Student: The target is an acyl carrier protein from Actinomycetes: MDKTELRLDELKRIMRECGAEDAAGLDGDVLDVPFKELGLDSLAVMEIGARVERDYGVEMPDDVMDKLQTPRETLDFVNHRLPAA

The starting antibody Fv, numbered sequentially along each chain, is: VH: QVQLVQSGAEVKKPGASVKVSCKASGYTFTIYAMHWVRQAPGQGLEWIGWILLPSVFTYYNQKFKNRVTMTRDTSTSTAYMELSRLRSEDTAVYYCAREGKSGGDNILGLDIWGQGTTLTVSS VL: DIQMTQSPSSLSASVGDRVTITCKASQSVNQRGVNRLNWYQQKPGKAPKLLIYAASNLQSGVPSRFSGSGSGTDFTLTISPVQAEDFATYYCQQGNYDPYTFGAGTKLELK

In silico complex, binder last:
């Protein structure tokens, strides 16, 4: 089964596993909230990237990872790299 | 019906800035990435960068990183590229082109191109 | 950066000929089984036109006399038979790795 889209709720699950704020901190609309304000430092964001790369088969280059600041940017980049359904 | 229409030709002096527009029609603007590519007279194609349209997330060719800004206006389905601190070697035709993969058709190439905007930079 | 080397830089052909243009990438452009190697045609004063995407897929509206093949680092565009409207410059381009890169082009001229 090939994954064709990363959804926000799946990204939230990954963010929680990588050290985000407790579950209540991610319950709202966090698309445009910077990762740092969600309790995710640079190492956590790199771990999110590594998990997405592993789970979705999308290369997450370090220079892109250094620029990602929000869940929206992450979803856009990953879904840009995934094959269309 | 699917098309990209760019703003008209520009003549600029060195040190100025230019902002080129690229209006999309006939498709859902935000589900495709937009690329910018230029071609100096008698030369090949040179990639400038891309913009992801929902987030305004960008990647620029390092050659242009400090001089280029890509933006968009989703209400008018228009992408923009601004190039600052112009030099004579920036004289070229500038193209916008959509990439047919992000959330759209599985084409995996630059499938629709604008007609080009000619920029002449001279004193 | 991945360098794309096209051969030849120019060639002459007659209508009806079989023409082959090659493109070599400095490193593999295969990512997870997909070679985002594209071919474009450009006529003077016009924007490029996508012919072939992902190495071998014919873009809608492009005549079947155009075909693409190859994988990894070595790719070929074939035009057979050449028609009068095919005299143009052809570019290969990789789209798997940033920055996207183009070959220098191959000019196909009427003999």
């Amino acid at each position: 089964m090939d994954k064709t889209e990363l959804r926000l709720d799946e990204l939230k699950r990954i963010m929680r596993e990588c050290g985000a704020e407790d579950a209540a901190g991610l319950d709202g609309d966090v698309l445009d909230v910077p990762f740092k304000e969600l309790g995710l430092d640079s190492l956590a964001v790199m771990e999110i990237g590594a998990r997405v790369e592993r789970d979705y088969g999308v290369e997450m280059p370090d220079d892109v990872m250094d620029k990602l600041q929000t869940p929206r940017e992450t979803l856009d980049f990953v879904n840009h790299r995934l094959p269309a359904a | 019906q699917v098309q990209l229409v760019q703003s008209g030709a520009e003549v600029k002096k060195p040190g100025a800035s230019v902002k080129v527009s690229c209006k999309a029609s006939g498709y859902t603007f935000t589900i495709y990435a937009m690329h910018w590519v230029r071609q100096a007279p008698g030369q090949g194609l040179e990639w400038i960068g891309w913009i992801l349209l929902p987030s305004v997330f960008t990647y620029y060719n390092q050659k242009f990183k400090n001089r280029v800004t890509m933006t968009r206006d989703t209400s008018t389905s228009t992408a923009y590229m601004e190039l600052s601190r112009l030099r004579s070697e920036d004289t070229a035709v500038y193209y916008c082109a959509r990439e047919g993969k992000s959330g759209g058709d599985n084409i995996l190439g630059l499938d629709i191109w604008g007609q080009g905007t000619t920029l002449t930079v001279s004193s | 950066d991945i360098q794309m080397t096209q051969s030849p830089s120019s060639l002459s052909a007659s209508v009806g000929d079989r023409v082959t243009i090659t493109c070599k990438a400095s490193q593999s452009v295969n990512q997870r089984g997909v070679n985002r190697l594209n071919w474009y045609q450009q006529k003077p004063g016009k924007a490029p036109k996508l012919l072939i995407y992902a190495a071998s897929n014919l873009q809608s509206g492009v005549p079947s006399r155009f075909s693409g093949s190859g994988s990894g680092t070595d790719f070929t565009l074939t035009i057979s038979p050449v028609q009068a409207e095919d005299f143009a410059t052809y570019y290969c381009q990789q789209g798997n790795y940033d920055p996207y890169t183009f070959g220098a082009g191959t000019k196909l001229e009427l003999k």

Tutor: All the structures and binding outcomes we discuss are computed predictions, not measurements.

Student: The first candidate has heavy Y59->E and light Q31->K. Heavy Y59 hydrogen-bonds to target D63 and rests against D63 and V64, while light Q31 grazes target E59. Would ordering it give me a better binder?

Tutor: No, a worse one is predicted, so the start remains the baseline. No reliable pose emerges, but glutamate may be repelled by target D63.

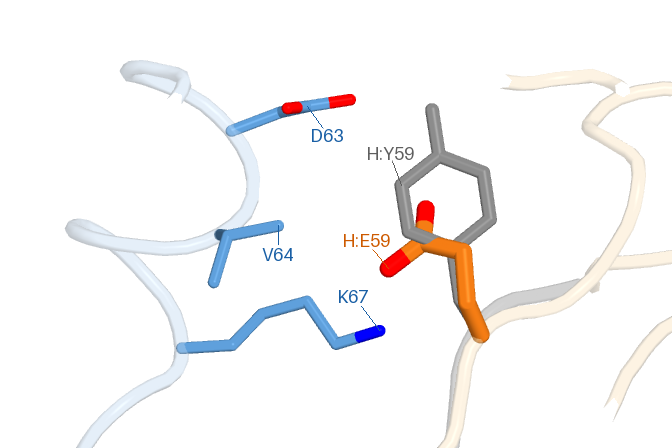
Heavy Y59->E is laid onto the earlier pose, with the old side chain gray, the new one orange, and target D63, V64 and K67 blue. Dashes in these pictures mark polar contacts in a single prediction; the text counts only contacts that most of the models share.

Student: Take heavy D105->N, light Q31->F and light Y97->H. Heavy D105 has no stable contact, light Q31 grazes target E59, and light Y97 leans on it. Tell me if this compromises binding.

Tutor: It doesn't; predicted binding strengthens, and this becomes the baseline. Heavy N105 meets target P83 and hydrogen-bonds to the A84 backbone. Light F31 settles against target G57, L82 and P83, and light H97 hydrogen-bonds to target E59. Covering a nonpolar patch with a ring plausibly helps, though any of the three could contribute.

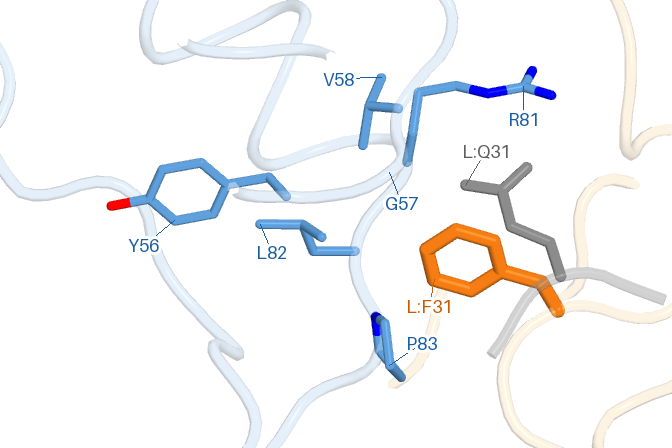
Light Q31->F is overlaid on the new pose near target G57, L82 and P83.

Student: Heavy S55 touches target R72, E73 and D76, hydrogen-bonding twice to D76, and light H97 bonds to target E59. Is a candidate with heavy S55->G and light H97->S a poorer binder than the baseline?

Tutor: Yes, far poorer in the prediction, with no dependable pose. Glycine lacks the hydroxyl and serine may not reach target E59, so two polar anchors could be lost together.

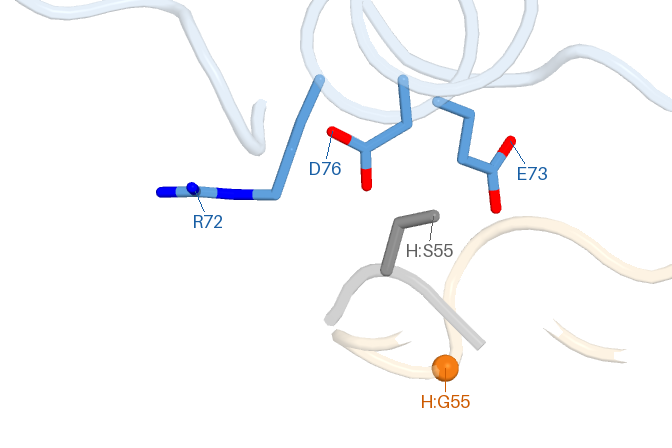
Heavy S55->G is laid onto the earlier pose beside target R72, E73 and D76.

Student: Heavy G104 brushes target A84, light F31 covers its nonpolar patch, and the light G95 backbone bonds to target R81. Would switching to heavy G104->R, light F31->M and light G95->L improve our hit?

Tutor: No, it is a predicted setback. Heavy R104 only skims target E5, light M31 lies against target E53 and G57 through E59, and light L95 loses the backbone bond. The pose shifts, perhaps to accommodate leucine, and heavy E99 trades its hydrogen bond to target H80 for a salt bridge with R81.

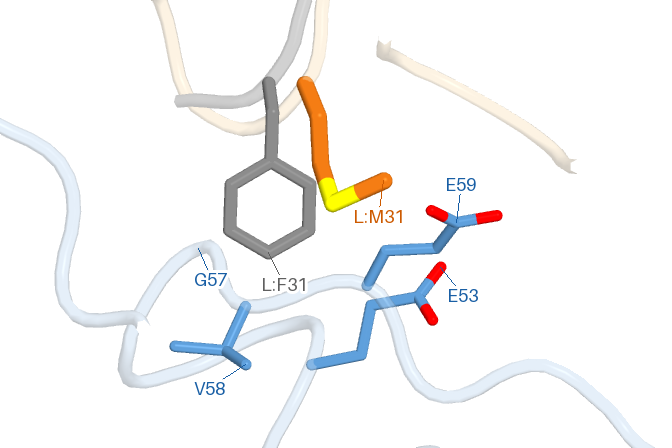
Light F31->M is overlaid on the new pose near target E53, G57, V58 and E59.

Student: Next come heavy A33->G, heavy Y59->T and light F31->W. Heavy A33 grazes target H80, heavy Y59 holds target D63 and V64, and light F31 covers its patch. Better, worse or tie?

Tutor: Far worse, as computed, and without a trustworthy pose. Threonine may be too short or tryptophan too bulky, but their effects can't be separated.

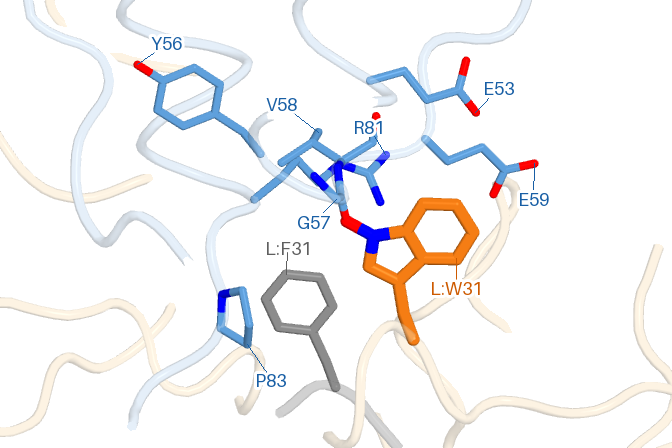
Light F31->W appears with target residues including G57, V58 and P83.

Student: Heavy S55 bonds to target D76, light G95 bonds to target R81, and light Y100 brushes target H80 and R81. Would ordering heavy S55->D, light G95->N and light Y100->A get me a better binder?

Tutor: No, expect a worse one. Light N95 keeps the backbone bond, light A100 makes no lasting contact, and heavy D55 puts a negative charge beside target D76. That repulsion is a likely contributor.

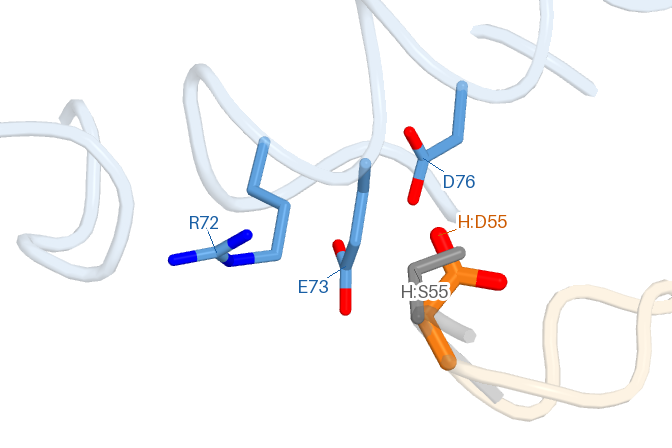
Heavy S55->D is shown beside target R72, E73 and D76.

Student: Heavy I31 has no consistent contact with the target. Tell me if heavy I31->D compromises binding.

Tutor: It doesn't; modelled binding is stronger, and the replacement joins the baseline. The aspartate makes no consistent contact either, and light R32 loses touch with target P83, so the contacts don't explain the gain.

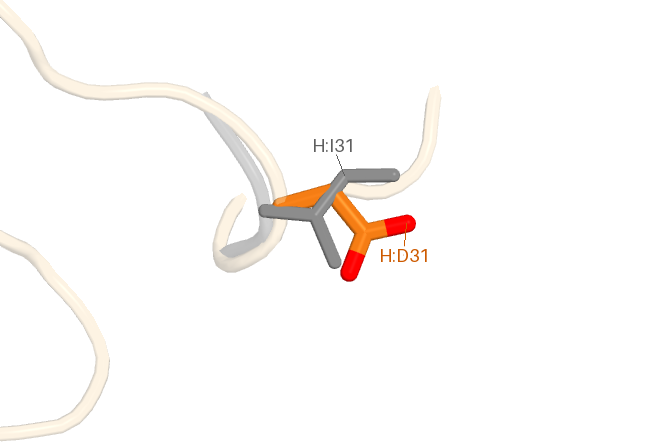
Heavy I31->D is shown with no target residue close enough to draw.

Student: Heavy N105 touches target P83 and bonds to the A84 backbone, heavy L108 skims target H80 and R81, and light H97 bonds to target E59. Do heavy N105->D, heavy L108->R and light H97->S make a poorer binder?

Tutor: Yes, a poorer one is predicted. Heavy D105 touches target P83 and A84 without the hydrogen bond, and light S97 lets go of target E59. Heavy R108 presses against the likewise positive target R81, which loses its bond to light G95. Repulsion and lost bonds probably add up.

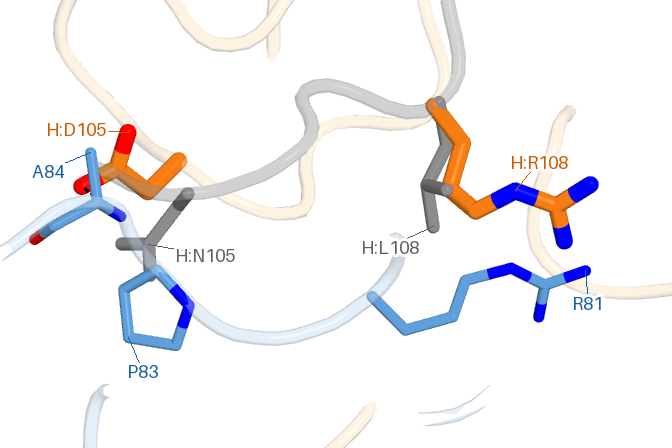
Heavy N105->D and L108->R are overlaid on the new pose near target R81, P83 and A84.

Student: Light F31 rests on target G57, L82 and P83. Would light F31->N alone improve our hit?

Tutor: No, it is a large computed setback, with no reliable pose. As a lone replacement, it suggests that this patch needs nonpolar surface that a small amide can't supply.

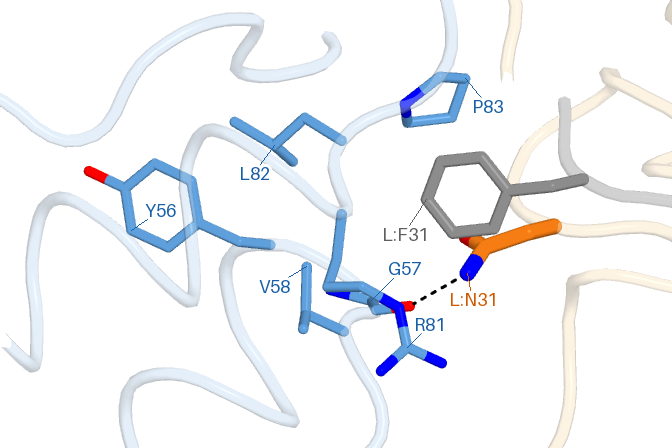
Light F31->N appears with target residues including G57, L82 and P83.

Student: Light G95 bonds through its backbone to target R81. How would you tag light G95->S: better, worse or tie?

Tutor: Worse, by prediction. Serine only grazes target R81, and heavy N106 stops resting against target H80. The loop may need glycine's small size or its unusual backbone freedom.

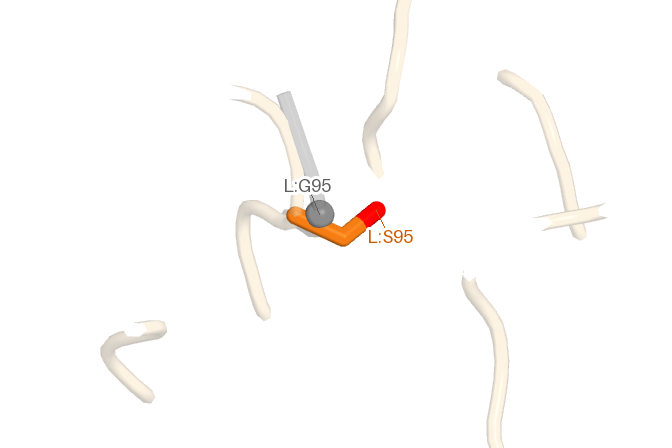
Light G95->S is shown with no target residue near enough to draw.

Student: Light H97 touches and hydrogen-bonds to target E59. Would ordering light H97->K give me a better binder?

Tutor: No, a roughly equivalent one is predicted, so the baseline keeps histidine. Lysine forms a salt bridge with target E59, suggesting that either kind of polar partner serves.

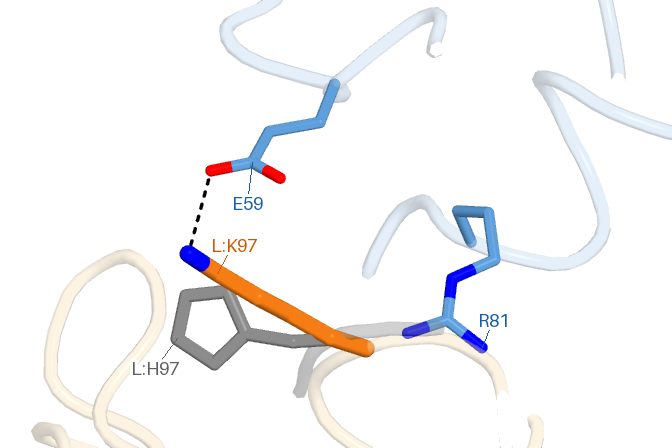
Light H97->K is shown beside target E59 and R81.

Student: Heavy S55 bonds to target D76, and the light N96 backbone bonds to target R81. Tell me if heavy S55->H with light N96->W compromises binding.

Tutor: Yes, predicted binding is badly compromised, and the pose is uncertain. Both replacements put rings where small polar residues make hydrogen bonds, so crowding at either is plausible.

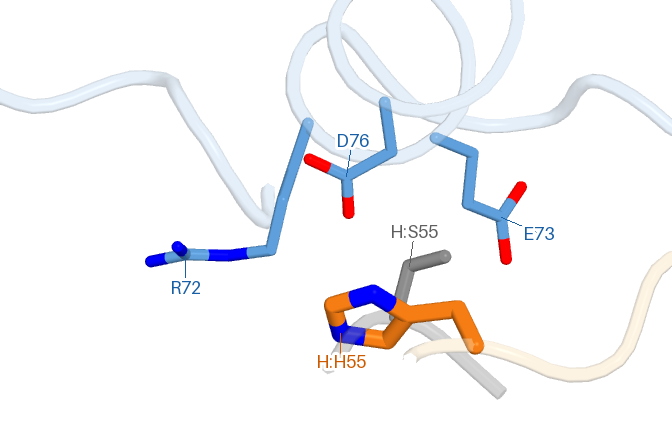
Heavy S55->H is shown near target R72, E73 and D76.

Student: Heavy L52 lies against target D76 and H80, while heavy S55 and E99 hydrogen-bond to those two respectively. Is the candidate with heavy L52->Q, S55->N and E99->L a poorer binder?

Tutor: Yes, far poorer as modelled, with no credible pose. Leucine's side chain can't hydrogen-bond to target H80, and the other two replacements may disturb the fit around target D76.

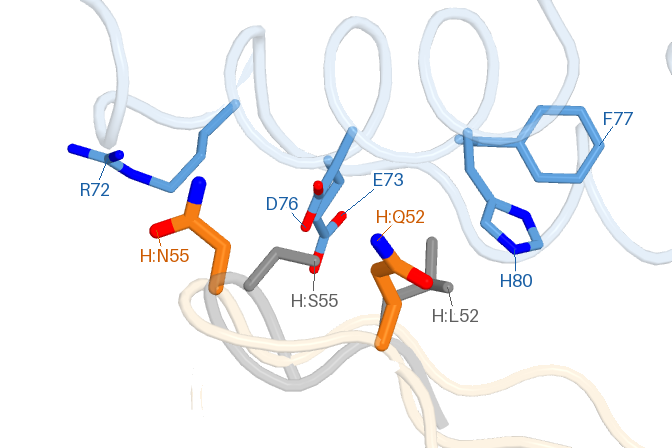
Heavy S55->N and L52->Q are laid onto the earlier pose near target E73, D76, F77 and H80.

Student: Heavy Y59 bonds to target D63 and rests against D63 and V64. Would swapping the baseline for heavy Y59->R improve our hit?

Tutor: No, the prediction is a large setback. Arginine forms a salt bridge with target D63 and still touches V64, although heavy Q62 loses its bond to target D63. The contacts hardly explain so large a drop; perhaps tyrosine's ring provides a fit that opposite charge can't replace.

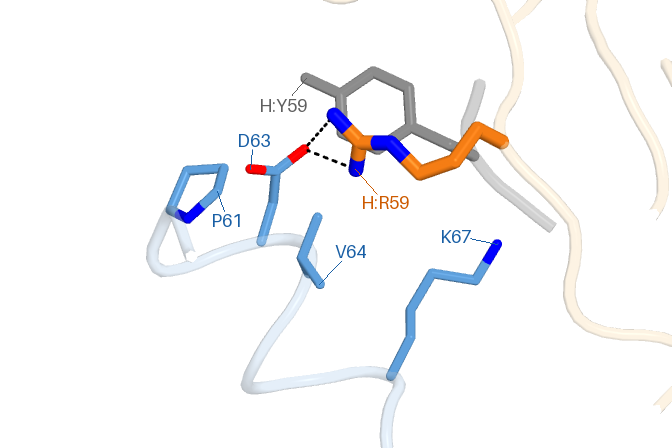
Heavy Y59->R is shown with target P61, D63, V64 and K67.

Student: Heavy L108 skims target H80 and R81, and light D98 forms a salt bridge with target R81. Tag heavy L108->F with light D98->T: better, worse or tie?

Tutor: Better, as computed, and both enter the baseline. Heavy F108 sits against target H80 and R81. Light T98 gives up the salt bridge and makes only glancing contacts, while light Y100 gains a hydrogen bond to target R81. Fuller packing and the new bond may outweigh the loss, but neither replacement can be credited alone.

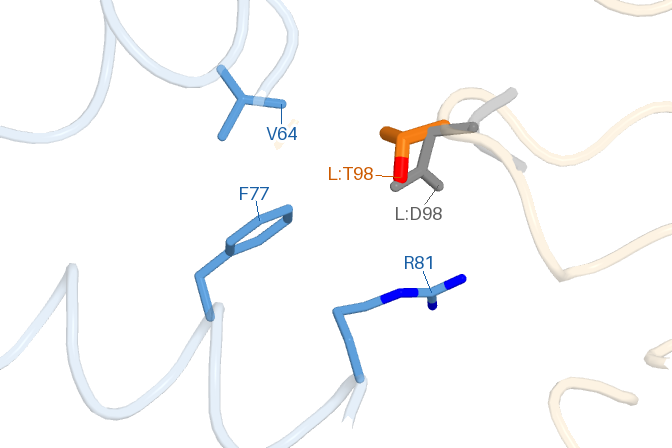
Light D98->T is shown with target V64, F77 and R81.

Student: Heavy N105 bonds to the target A84 backbone, and light G95 to target R81. Would ordering heavy N105->L with light G95->R give me a better binder?

Tutor: No, expect a far worse one. Heavy L105 touches target L82, P83 and A84 without the bond, and light R95 brings positive charge near target R81. The pose moves, possibly through that repulsion, and hydrogen bonds from heavy T58 to target K67 and from heavy E99 to target H80 disappear.

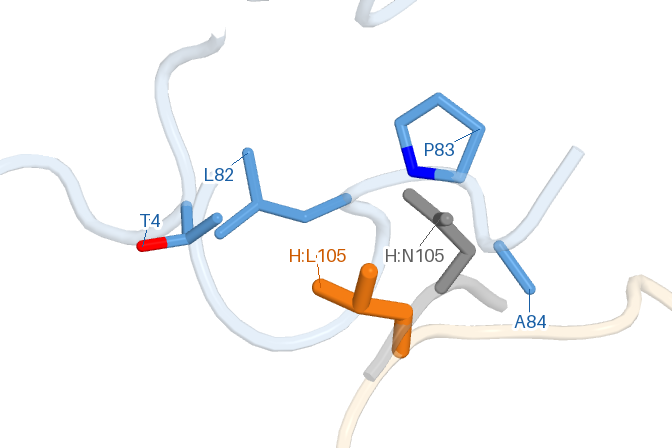
Heavy N105->L is overlaid on the new pose near target T4, L82, P83 and A84.

Student: Heavy F108 sits against target H80 and R81, and light F31 covers target G57, V58, L82 and P83. Light R32 touches target D2 and bonds to the K3 and Y56 backbones. Tell me if heavy F108->L, light F31->L and light R32->F compromise binding.

Tutor: Yes, severely, according to the prediction. Heavy L108 merely brushes target R81 and P83, light L31 keeps only target G57 and P83, and light F32 meets target K3, D55 and G57 without hydrogen bonds. The pose shifts, and heavy Y59 loses its bond to target D63. Thinner packing and missing bonds probably share the blame.

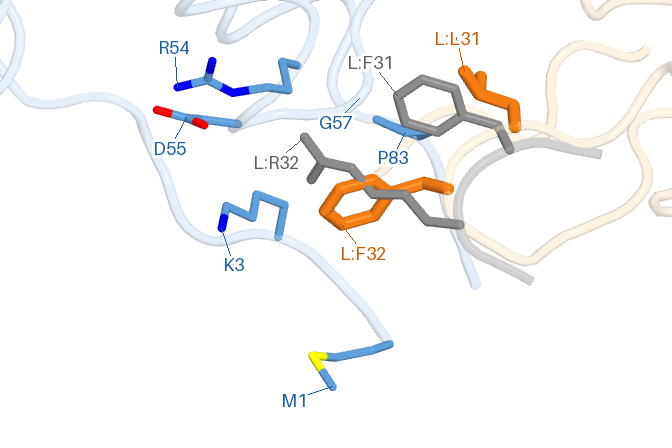
Light R32->F and F31->L are overlaid on the new pose near target K3, D55, G57 and P83.

Student: Which candidate ranks best overall?

Tutor: The one carrying heavy I31->D, D105->N and L108->F with light Q31->F, Y97->H and D98->T. It is predicted to bind far better than the start, with a confidently modelled interface. Its sequence is: VH: QVQLVQSGAEVKKPGASVKVSCKASGYTFTDYAMHWVRQAPGQGLEWIGWILLPSVFTYYNQKFKNRVTMTRDTSTSTAYMELSRLRSEDTAVYYCAREGKSGGNNIFGLDIWGQGTTLTVSS VL: DIQMTQSPSSLSASVGDRVTITCKASQSVNFRGVNRLNWYQQKPGKAPKLLIYAASNLQSGVPSRFSGSGSGTDFTLTISPVQAEDFATYYCQQGNHTPYTFGAGTKLELK

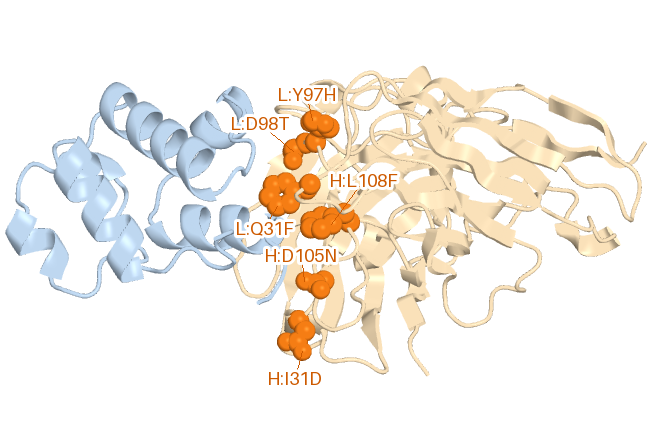
The whole final complex shows the target in pale blue, the binder in pale orange, and side chains that differ from the start as orange spheres.

Student: So what does this target want from a binder?

Tutor: The predictions favor aromatic packing surrounded by hydrogen bonds. Single replacements give the clearest support for tyrosine at heavy 59 against target D63 and V64, phenylalanine at light 31 against target G57, L82 and P83, and glycine at light 95 beside target R81. Histidine or lysine at light 97 suits target E59, and aspartate at heavy 31 is favored for no visible reason.

Combined replacements point less firmly to serine at heavy 55 for target D76, glutamate at heavy 99 for target H80, asparagine at heavy 105 for the target A84 backbone, and phenylalanine at heavy 108 over target H80 and R81. Heavy W50, L52 and F57 also cover target F77, and light R32 bonds to the target backbone, though their separate contributions are unknown.

The predictions disfavor adding negative charge beside target D63 or D76, adding positive charge beside target R81, enlarging light G95, and giving up the rings at heavy 59 or light 31, even when a salt bridge comes in exchange, as it does at heavy 59.